An arginine on one of the strands of competence protein ComGG, from Bacillus subtilis, stood out in the site, because both chains of the starting antibody Fv reached it. VH met it with an aspartate and a tyrosine, and VL with a phenylalanine and backbone hydrogen bonds.

Target sequence: QYISRCMFEKETKELYIGENLLQNGVLLSIRHVLEERKGQEGTQQFLYGRVSYYIHDTSIKEQKEINLRVSTDSGTERTAQIVFDQKQKKLLRWTE

Starting design: VH: QVQLQESGPGLVKPSETLSLTCTVSGFSSEFDEDHWVRQAPGKGLEWLGVIDPDGRTKYNTPFTSRLTISVDTSKNQFSLKLSSVTAADTAVYYCARGDDYRSEHWGQGTLVTVSS VL: EIVLTQSPDFQSVTPKEKVTITCRASQSIFKFLHWYQQKPDQSPKLLIKHANTLESGIPSRFSGSGSGTDFTLTINSLEAEDAATYYCQQGLKYPLTFGQGTKLEIK

The predicted pose of the binder on its target:
């Protein structure tokens, strides 16, 4: 019982950490695009893990495709792809 | 800039343990991870495993019971041990380093022959 | 495990011609696809990362394209020094996997 409860709480915390890192990665990548920083990639270490992203041009000049990876300190990996329109400042697509 | 060098015996007997060391020099990103990749004569590249700076490892599925990768940060070295080798383990073994699940820097490779 | 299948396995090519090599993934890998070149008796060398970004120092005659499951490496106007085996590699998740390789030779 106690072991099962601890495992459930640990899994729930891990999911929350992964989601938080992914949201932060999306925000960082959008900021990179909006600030017109040089380069096509970025990596940021956070308290519970890290995020990395890679920005690609699309056939629509103002739209960027961004591929993200999230790695928690405990070993969970997640990836996502977004499409962001920098003129409208809108997130058009999010695929995991 | 980053340079990797494999070292170890070139001949190993069947059923014994293959042991290699990679010595790394030069500047590296804090996010770089260390990989072992092998290539049997005339064949393609086969990823064996990786170790991160914290010592966490991931191994390719066929090798999970036989492979150990370790790191010695004080010597800027990481190592491979593959137990219970057979002739099928004869290959050139490469160490490599890179970030984000890719290998940007490679050693020159070392041939290890498994033979009676 | 993500399987990468390259085509063709082997190609003999006249200098100055365009060469196209394909890599197909068994599932979507977004753009987490990298290309390596291995010249005879040499270590692999990273050519292209994230499907279409050339590494520093790689000649502009090399280009990459694709997303999802279908990827292409193109050499516009082949040079003699490009005779090598080319591998795609997926970087989406462990275990990392390579395609079986495409060997290019000069006619």
């Amino acid at each position: 019982q106690y072991i099962s409860r601890c495992m459930f709480e640990k899994e729930t915390k891990e999911l929350y950490i992964g989601e938080n890192l992914l949201q932060n990665g999306v925000l960082l990548s959008i900021r990179h695009v909006l600030e017109e920083r040089k380069g096509q990639e970025g990596t940021q270490q956070f308290l519970y893990g890290r995020v990395s992203y890679y920005i690609h041009d699309t056939s629509i000049k103002e739209q960027k495709e961004i591929n993200l990876r999230v790695s928690t300190d405990s070993g969970t990996e997640r990836t996502a792809q977004i499409v962001f329109d920098q003129k409208q400042k809108k997130l058009l697509r999010w695929t995991e | 800039q980053v340079q990797l060098q494999e070292s170890g015996p070139g001949l190993v007997k069947p059923s014994e343990t293959l042991s290699l060391t990679c010595t790394v020099s030069g500047f590296s990103s804090e996010f770089d991870e260390d990989h072992w990749v092998r290539q049997a004569p005339g064949k393609g590249l086969e990823w064996l495993g990786v170790i991160d700076p914290d010592g966490r490892t991931k191994y390719n599925t066929p090798f999970t019971s036989r492979l150990t990768i370790s790191v010695d940060t004080s010597k800027n070295q990481f190592s491979l041990k593959l137990s219970s080798v057979t002739a099928a383990d004869t290959a050139v073994y490469y160490c490599a380093r890179g970030d984000d699940y890719r290998s940007e820097h490679w050693g020159q490779g070392t041939l290890v022959t498994v033979s009676s | 495990e993500i399987v990468l299948t390259q085509s063709p396995d082997f190609q003999s090519v006249t200098p100055k011609e365009k060469v196209t090599i394909t890599c197909r993934a068994s599932q979507s890998i977004f753009k987490f696809l990298h290309w390596y070149q291995q010249k005879p008796d040499q270590s692999p060398k990273l050519l292209i990362k994230h499907a279409n970004t050339l590494e520093s120092g790689i000649p502009s005659r090399f280009s990459g394209s694709g997303s999802g499951t279908d990827f292409t490496l193109t050499i516009n106007s082949l040079e003699a020094e490009d005779a090598a085996t080319y591998y795609c590699q997926q970087g989406l998740k462990y275990p990392l996997t390579f395609g079986q390789g495409t060997k290019l030779e000069i006619k």

All structures and effects on binding described here were computed, and none was measured. Binder residues carry the prefix VH or VL, and numbering runs sequentially along each chain.

## Step 1: VL N52D

The replacement VL N52D was predicted to improve binding slightly and was carried forward. In CDR-L2, asparagine and aspartate both hydrogen-bonded to target H56. A carboxylate may be a somewhat better partner for the histidine than an amide of similar shape.

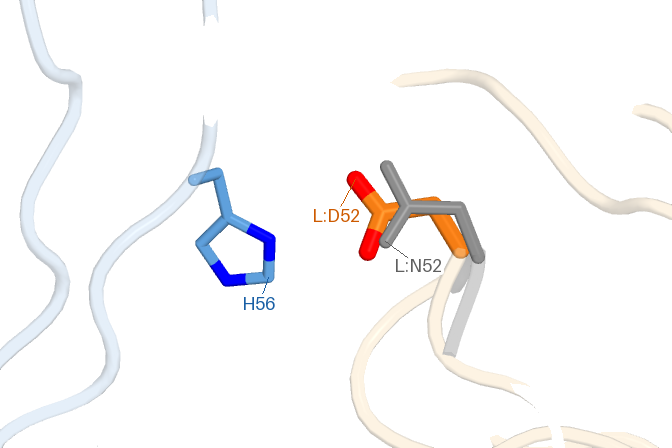
VL N52D beside target H56, with the old side chain in gray, the new one in orange and target residues in blue. In every panel, a dashed line is a polar contact in that particular model; a bond that most other predictions lack is treated as absent in the text.

## Step 2: VL F30R

With VL F30R the modelled interface deteriorated, so the phenylalanine stayed. Its ring, in CDR-L1, lay across target T79, A80, Q81, T95 and E96. Arginine hydrogen-bonded to the backbone of target E96 but packed only against A80. The new bond apparently could not make up for the broad cover of a flat, nonpolar ring.

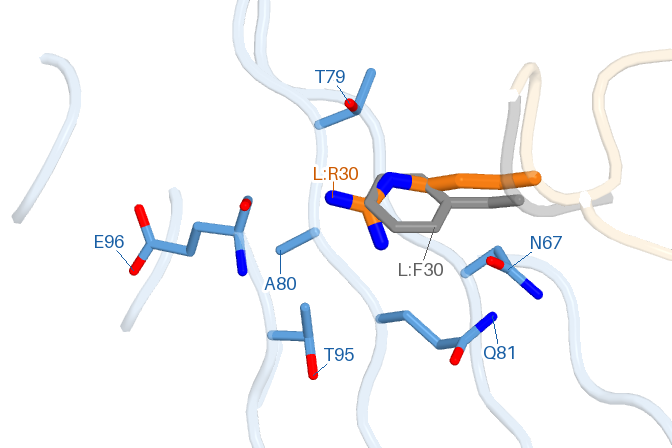
VL F30R with target T79, A80, Q81, T95 and E96.

## Step 3: VL F30L/D52T/G91D

The combination VL F30L/D52T/G91D was predicted to impair binding greatly and was discarded. Of the patch that VL F30 had covered, leucine reached only target Q81. VL T52 preserved the hydrogen bond to target H56, while VL D91 in CDR-L3 kept the backbone bond to target R69 and added a salt bridge to it. Lost aromatic packing is a plausible cause, but none of these replacements was tested alone.

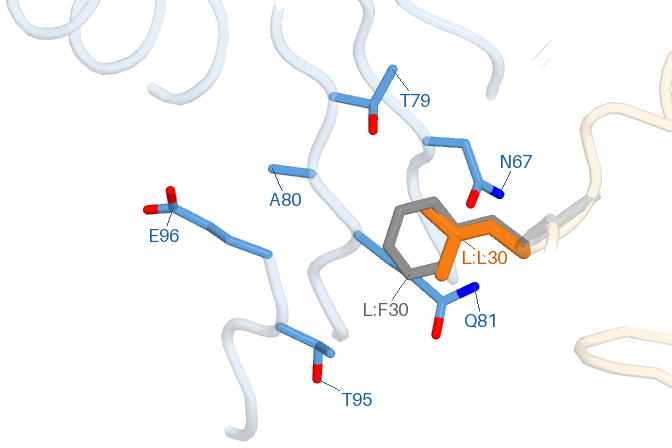
VL F30L with target T79, A80, Q81, T95 and E96.

## Step 4: VH R56H

VH R56H left predicted binding about the same and was not adopted. The CDR-H2 arginine had hydrogen-bonded to the backbone of target D73, whereas histidine made no lasting contact. This suggests that the bond to this target loop contributed little.

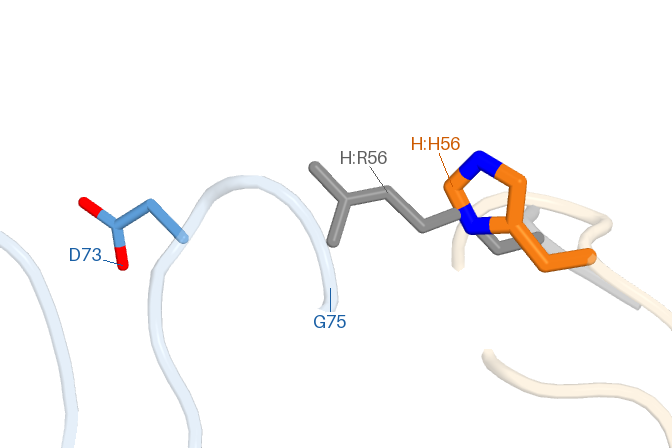
VH R56H near target D73 and G75.

## Step 5: VH F31E

The modelled interface was neither better nor worse with VH F31E, and the replacement was dropped. Like the CDR-H1 phenylalanine, glutamate rested against target R50, and it also formed a salt bridge there. However, VH D99 lost its own bridge to that arginine, so one ion pair may simply have replaced another.

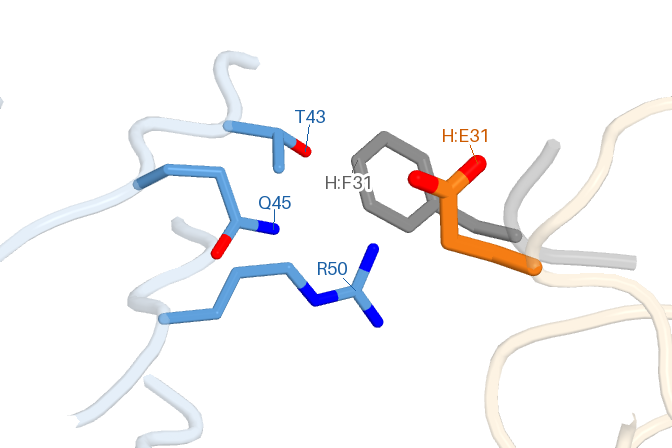
VH F31E with target T43, Q45 and R50.

## Step 6: VH F31Q

VH F31Q made no appreciable difference to predicted binding, and the best design so far stood. Glutamine maintained the packing against target R50 and added a hydrogen bond to it. An aromatic ring therefore seemed dispensable here, although the extra polar contact brought no evident benefit.

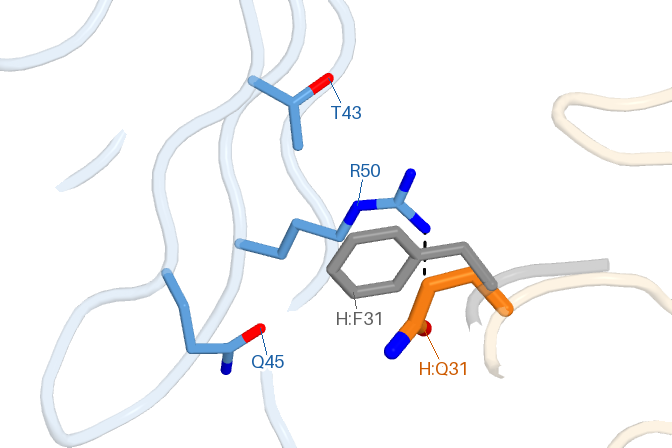
VH F31Q with target T43, Q45 and R50.

## Step 7: VL Y94T

The modelled interface improved with VL Y94T, which joined the best design so far. Neither tyrosine nor threonine at this CDR-L3 position touched the target consistently, so direct contacts do not explain the gain. Elsewhere, VH R56 settled against target D73 and S74, and VH R102 formed a salt bridge with target E41. Meanwhile VH D99 lost its bridge to target R50, and VH D100 lost contact with target Y54. The smaller side chain may have let neighbouring loops sit differently.

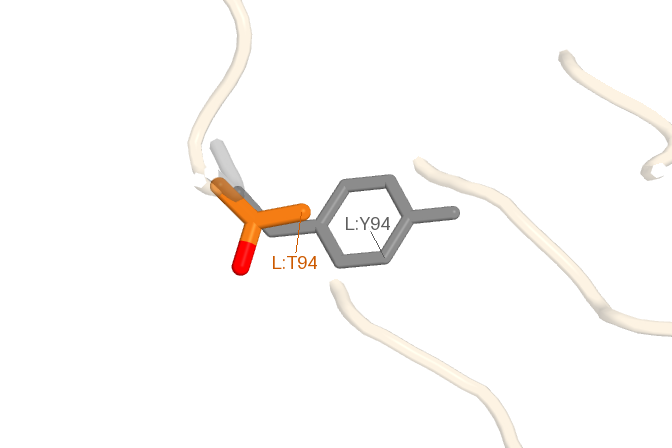
VL Y94T, with no target residue close enough to be drawn.

## Step 8: VH F31D

VH F31D was predicted to impair binding and was rejected. In the best design so far, the phenylalanine lay against both target T43 and R50. Aspartate packed and formed a salt bridge with R50 but gave up T43, and the bridge from VH R102 to target E41 also disappeared. Since glutamate had been tolerated, charge alone is an unlikely explanation. A charge held close to the backbone may fit less well, though the two acids were tested in different backgrounds.

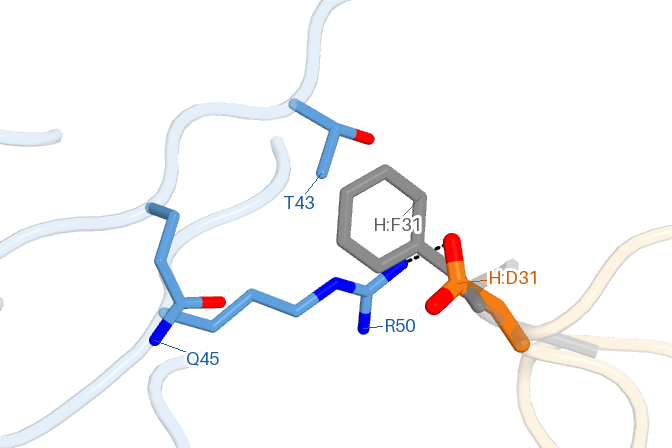
VH F31D with target T43, Q45 and R50.

## Step 9: VL F30Y

After VL F30Y the modelled interface deteriorated, and phenylalanine was retained. Tyrosine still covered target T79, A80 and Q81 but no longer reached T95 or E96. Its hydroxyl, which needs room and a polar partner, may have shifted the ring. Arginine and leucine had also given up packing against this end of the target chain.

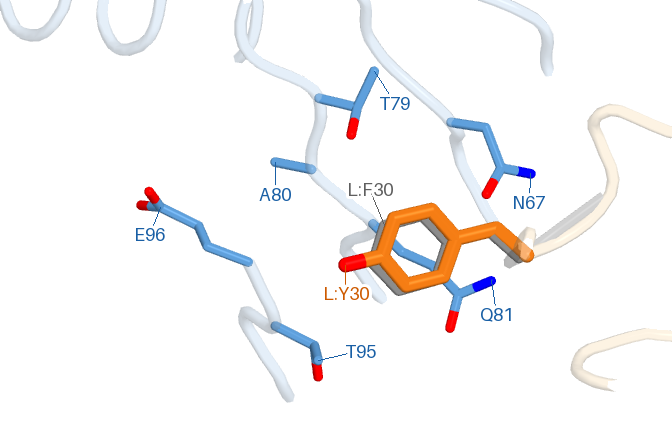
VL F30Y with target T79, A80, Q81, T95 and E96.

## Step 10: VH D54S/R56K and VL L92K

Together, VH D54S/R56K and VL L92K were predicted to improve binding, and all were carried forward. In CDR-H2, VH position 54 had no stable target contact before or after. VH K56 kept the hydrogen bond to the backbone of target D73 and the packing against S74 and G75, though it no longer packed against D73. In CDR-L3, VL K92 bonded through its backbone to target R69 and leaned on T79, as leucine had.

Elsewhere, VH D100 and VL F32 gained contact with target Y54 as VL T53 lost it, and framework residue VL S67 gained a hydrogen bond to target E65. A more positive binder surface may suit the acidic target residues D73 and E77, but the gain cannot be assigned to any one replacement.

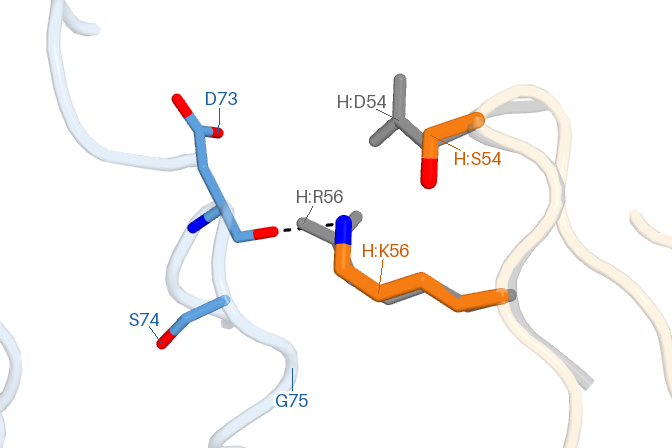
VH D54S/R56K with target D73, S74 and G75.

## Step 11: VL G91Y

Predicted binding was essentially unchanged by VL G91Y, so glycine stayed. The hydrogen bond to target R69 came from the backbone and survived, while the added ring found no steady contact of its own. Nearby, VH D100 gained packing against target R69 and VL F32 lost it, changes that may have offset each other.

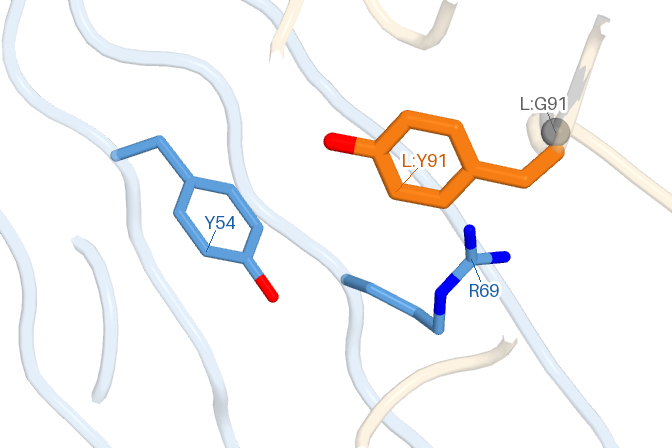
VL G91Y with target Y54 and R69.

## Step 12: VH K56S

VH K56S had little effect on predicted binding and was not kept. Serine lost both the lysine's hydrogen bond to target D73 and its packing against S74 and G75. As with histidine at this position, letting go of the target loop seemed to cost little.

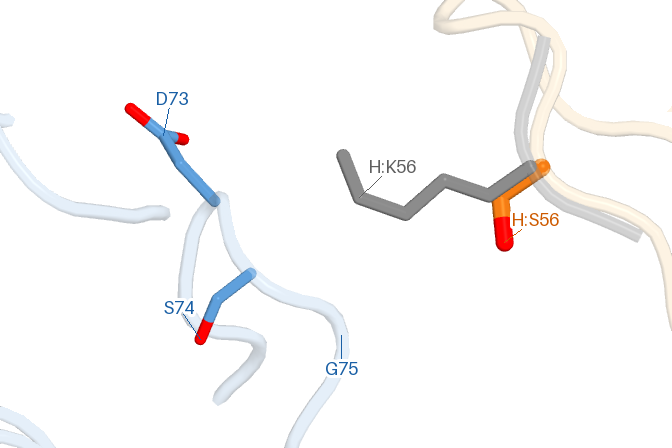
VH K56S with target D73, S74 and G75.

## Step 13: VH K58R

With VH K58R the modelled interface was on a par with the best design so far, which remained in place. The CDR-H2 lysine had formed a salt bridge with target E77. Arginine instead packed against E77 and hydrogen-bonded to the backbone of target G75, apparently an even exchange.

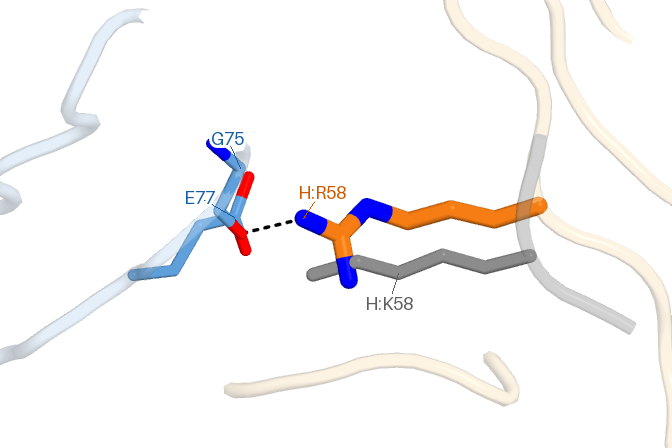
VH K58R with target G75 and E77.

## Step 14: VH R102L

VH R102L was predicted to be roughly neutral for binding and was set aside. By this stage the CDR-H3 arginine only grazed target Y54, and leucine made no persistent contact, so there was probably little to lose. The salt bridge between VL K31 and target E65 also disappeared without an evident penalty.

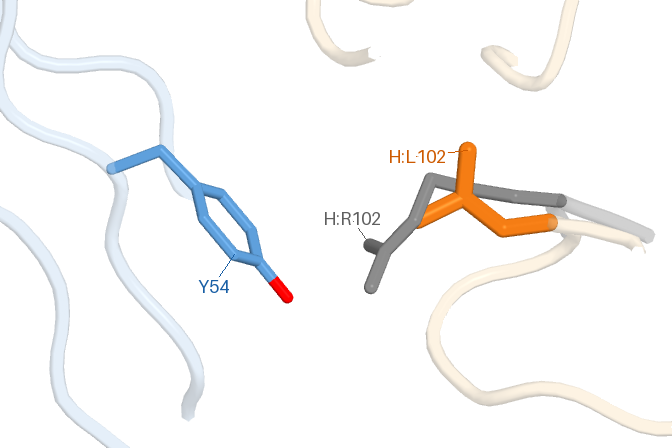
VH R102L near target Y54.

## Step 15: VH F31L

Predicted binding held level with VH F31L, and the replacement was not taken up. Leucine stayed against target R50 but lost the phenylalanine's contact with T43. Losing T43 alone is thus unlikely to explain the earlier result with aspartate, which is similar in size to leucine but charged.

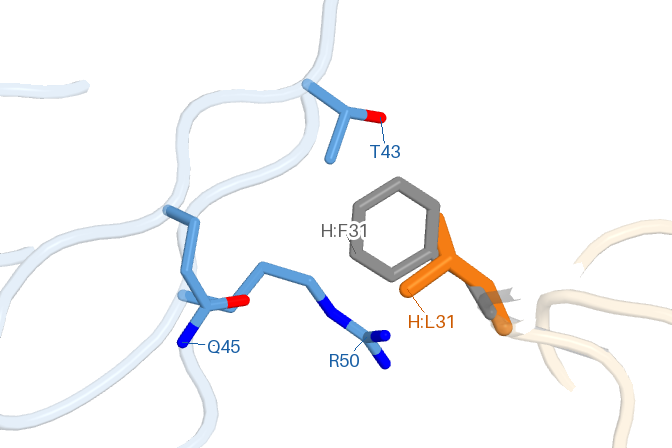
VH F31L with target T43, Q45 and R50.

## Step 16: VH D100I

The modelled interface deteriorated with VH D100I, so aspartate was kept. This CDR-H3 residue had formed a salt bridge with target R69 and packed against Y54. Isoleucine did neither and touched target S52 instead, while VL F32 also lost its packing against target Y54 and R69. The carboxylate probably both balanced the arginine's charge and helped organise the surrounding contacts, and new salt bridges elsewhere did not make up for it.

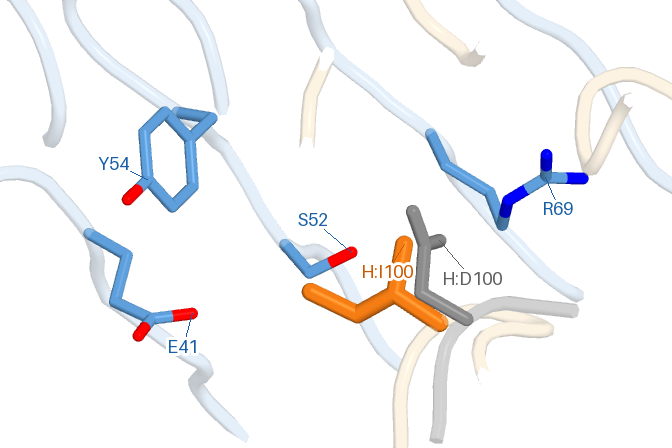
VH D100I with target E41, S52, Y54 and R69.

## The final design

The best design overall emerged from step 10 and carried VH D54S/R56K and VL N52D/L92K/Y94T. It was predicted to bind far better than the starting design, and its interface was modelled with confidence.

Final design: VH: QVQLQESGPGLVKPSETLSLTCTVSGFSSEFDEDHWVRQAPGKGLEWLGVIDPSGKTKYNTPFTSRLTISVDTSKNQFSLKLSSVTAADTAVYYCARGDDYRSEHWGQGTLVTVSS VL: EIVLTQSPDFQSVTPKEKVTITCRASQSIFKFLHWYQQKPDQSPKLLIKHADTLESGIPSRFSGSGSGTDFTLTINSLEAEDAATYYCQQGKKTPLTFGQGTKLEIK

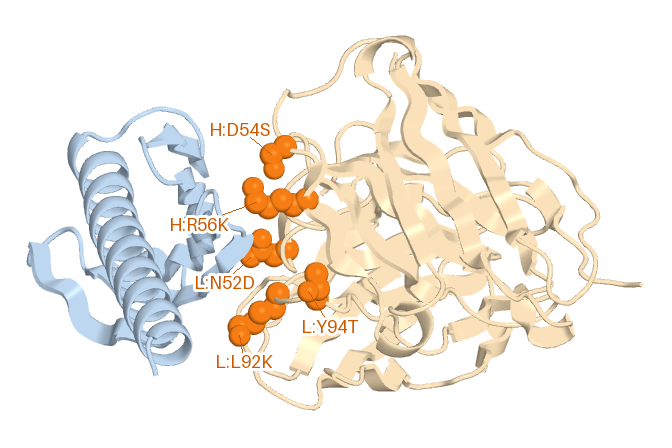
The whole final complex, with the target in pale blue, the binder in pale orange and the side chains that differ from the start as orange spheres.

## What this target wants from a binder

The predictions favor phenylalanine at VL 30, spread over target T79, A80, Q81, T95 and E96, and aspartate at VH 100, paired with target R69. The rings of VH Y101 and VL F32 and the backbone of VL 91 and 92 also surrounded that arginine, while VL H50 lay against target Y54 and VL K31 paired with target E65. VH Y101 and VL K31, F32 and H50 were never varied, so their importance is inferred from contacts alone.

The predictions also favor threonine over tyrosine at VL 94, the combination of VH S54 and K56 with VL K92 and, slightly, aspartate at VL 52 facing target H56. VH 56, 58 and 102 tolerated the single replacements tried, and VH 31 accepted phenylalanine, leucine, glutamine or glutamate against target R50.

The changes to avoid are those that uncover part of the patch beneath VL F30, even a tyrosine, along with a nonpolar residue such as isoleucine at VH 100 and aspartate at VH 31. A new salt bridge or hydrogen bond was not in itself enough to improve predicted binding.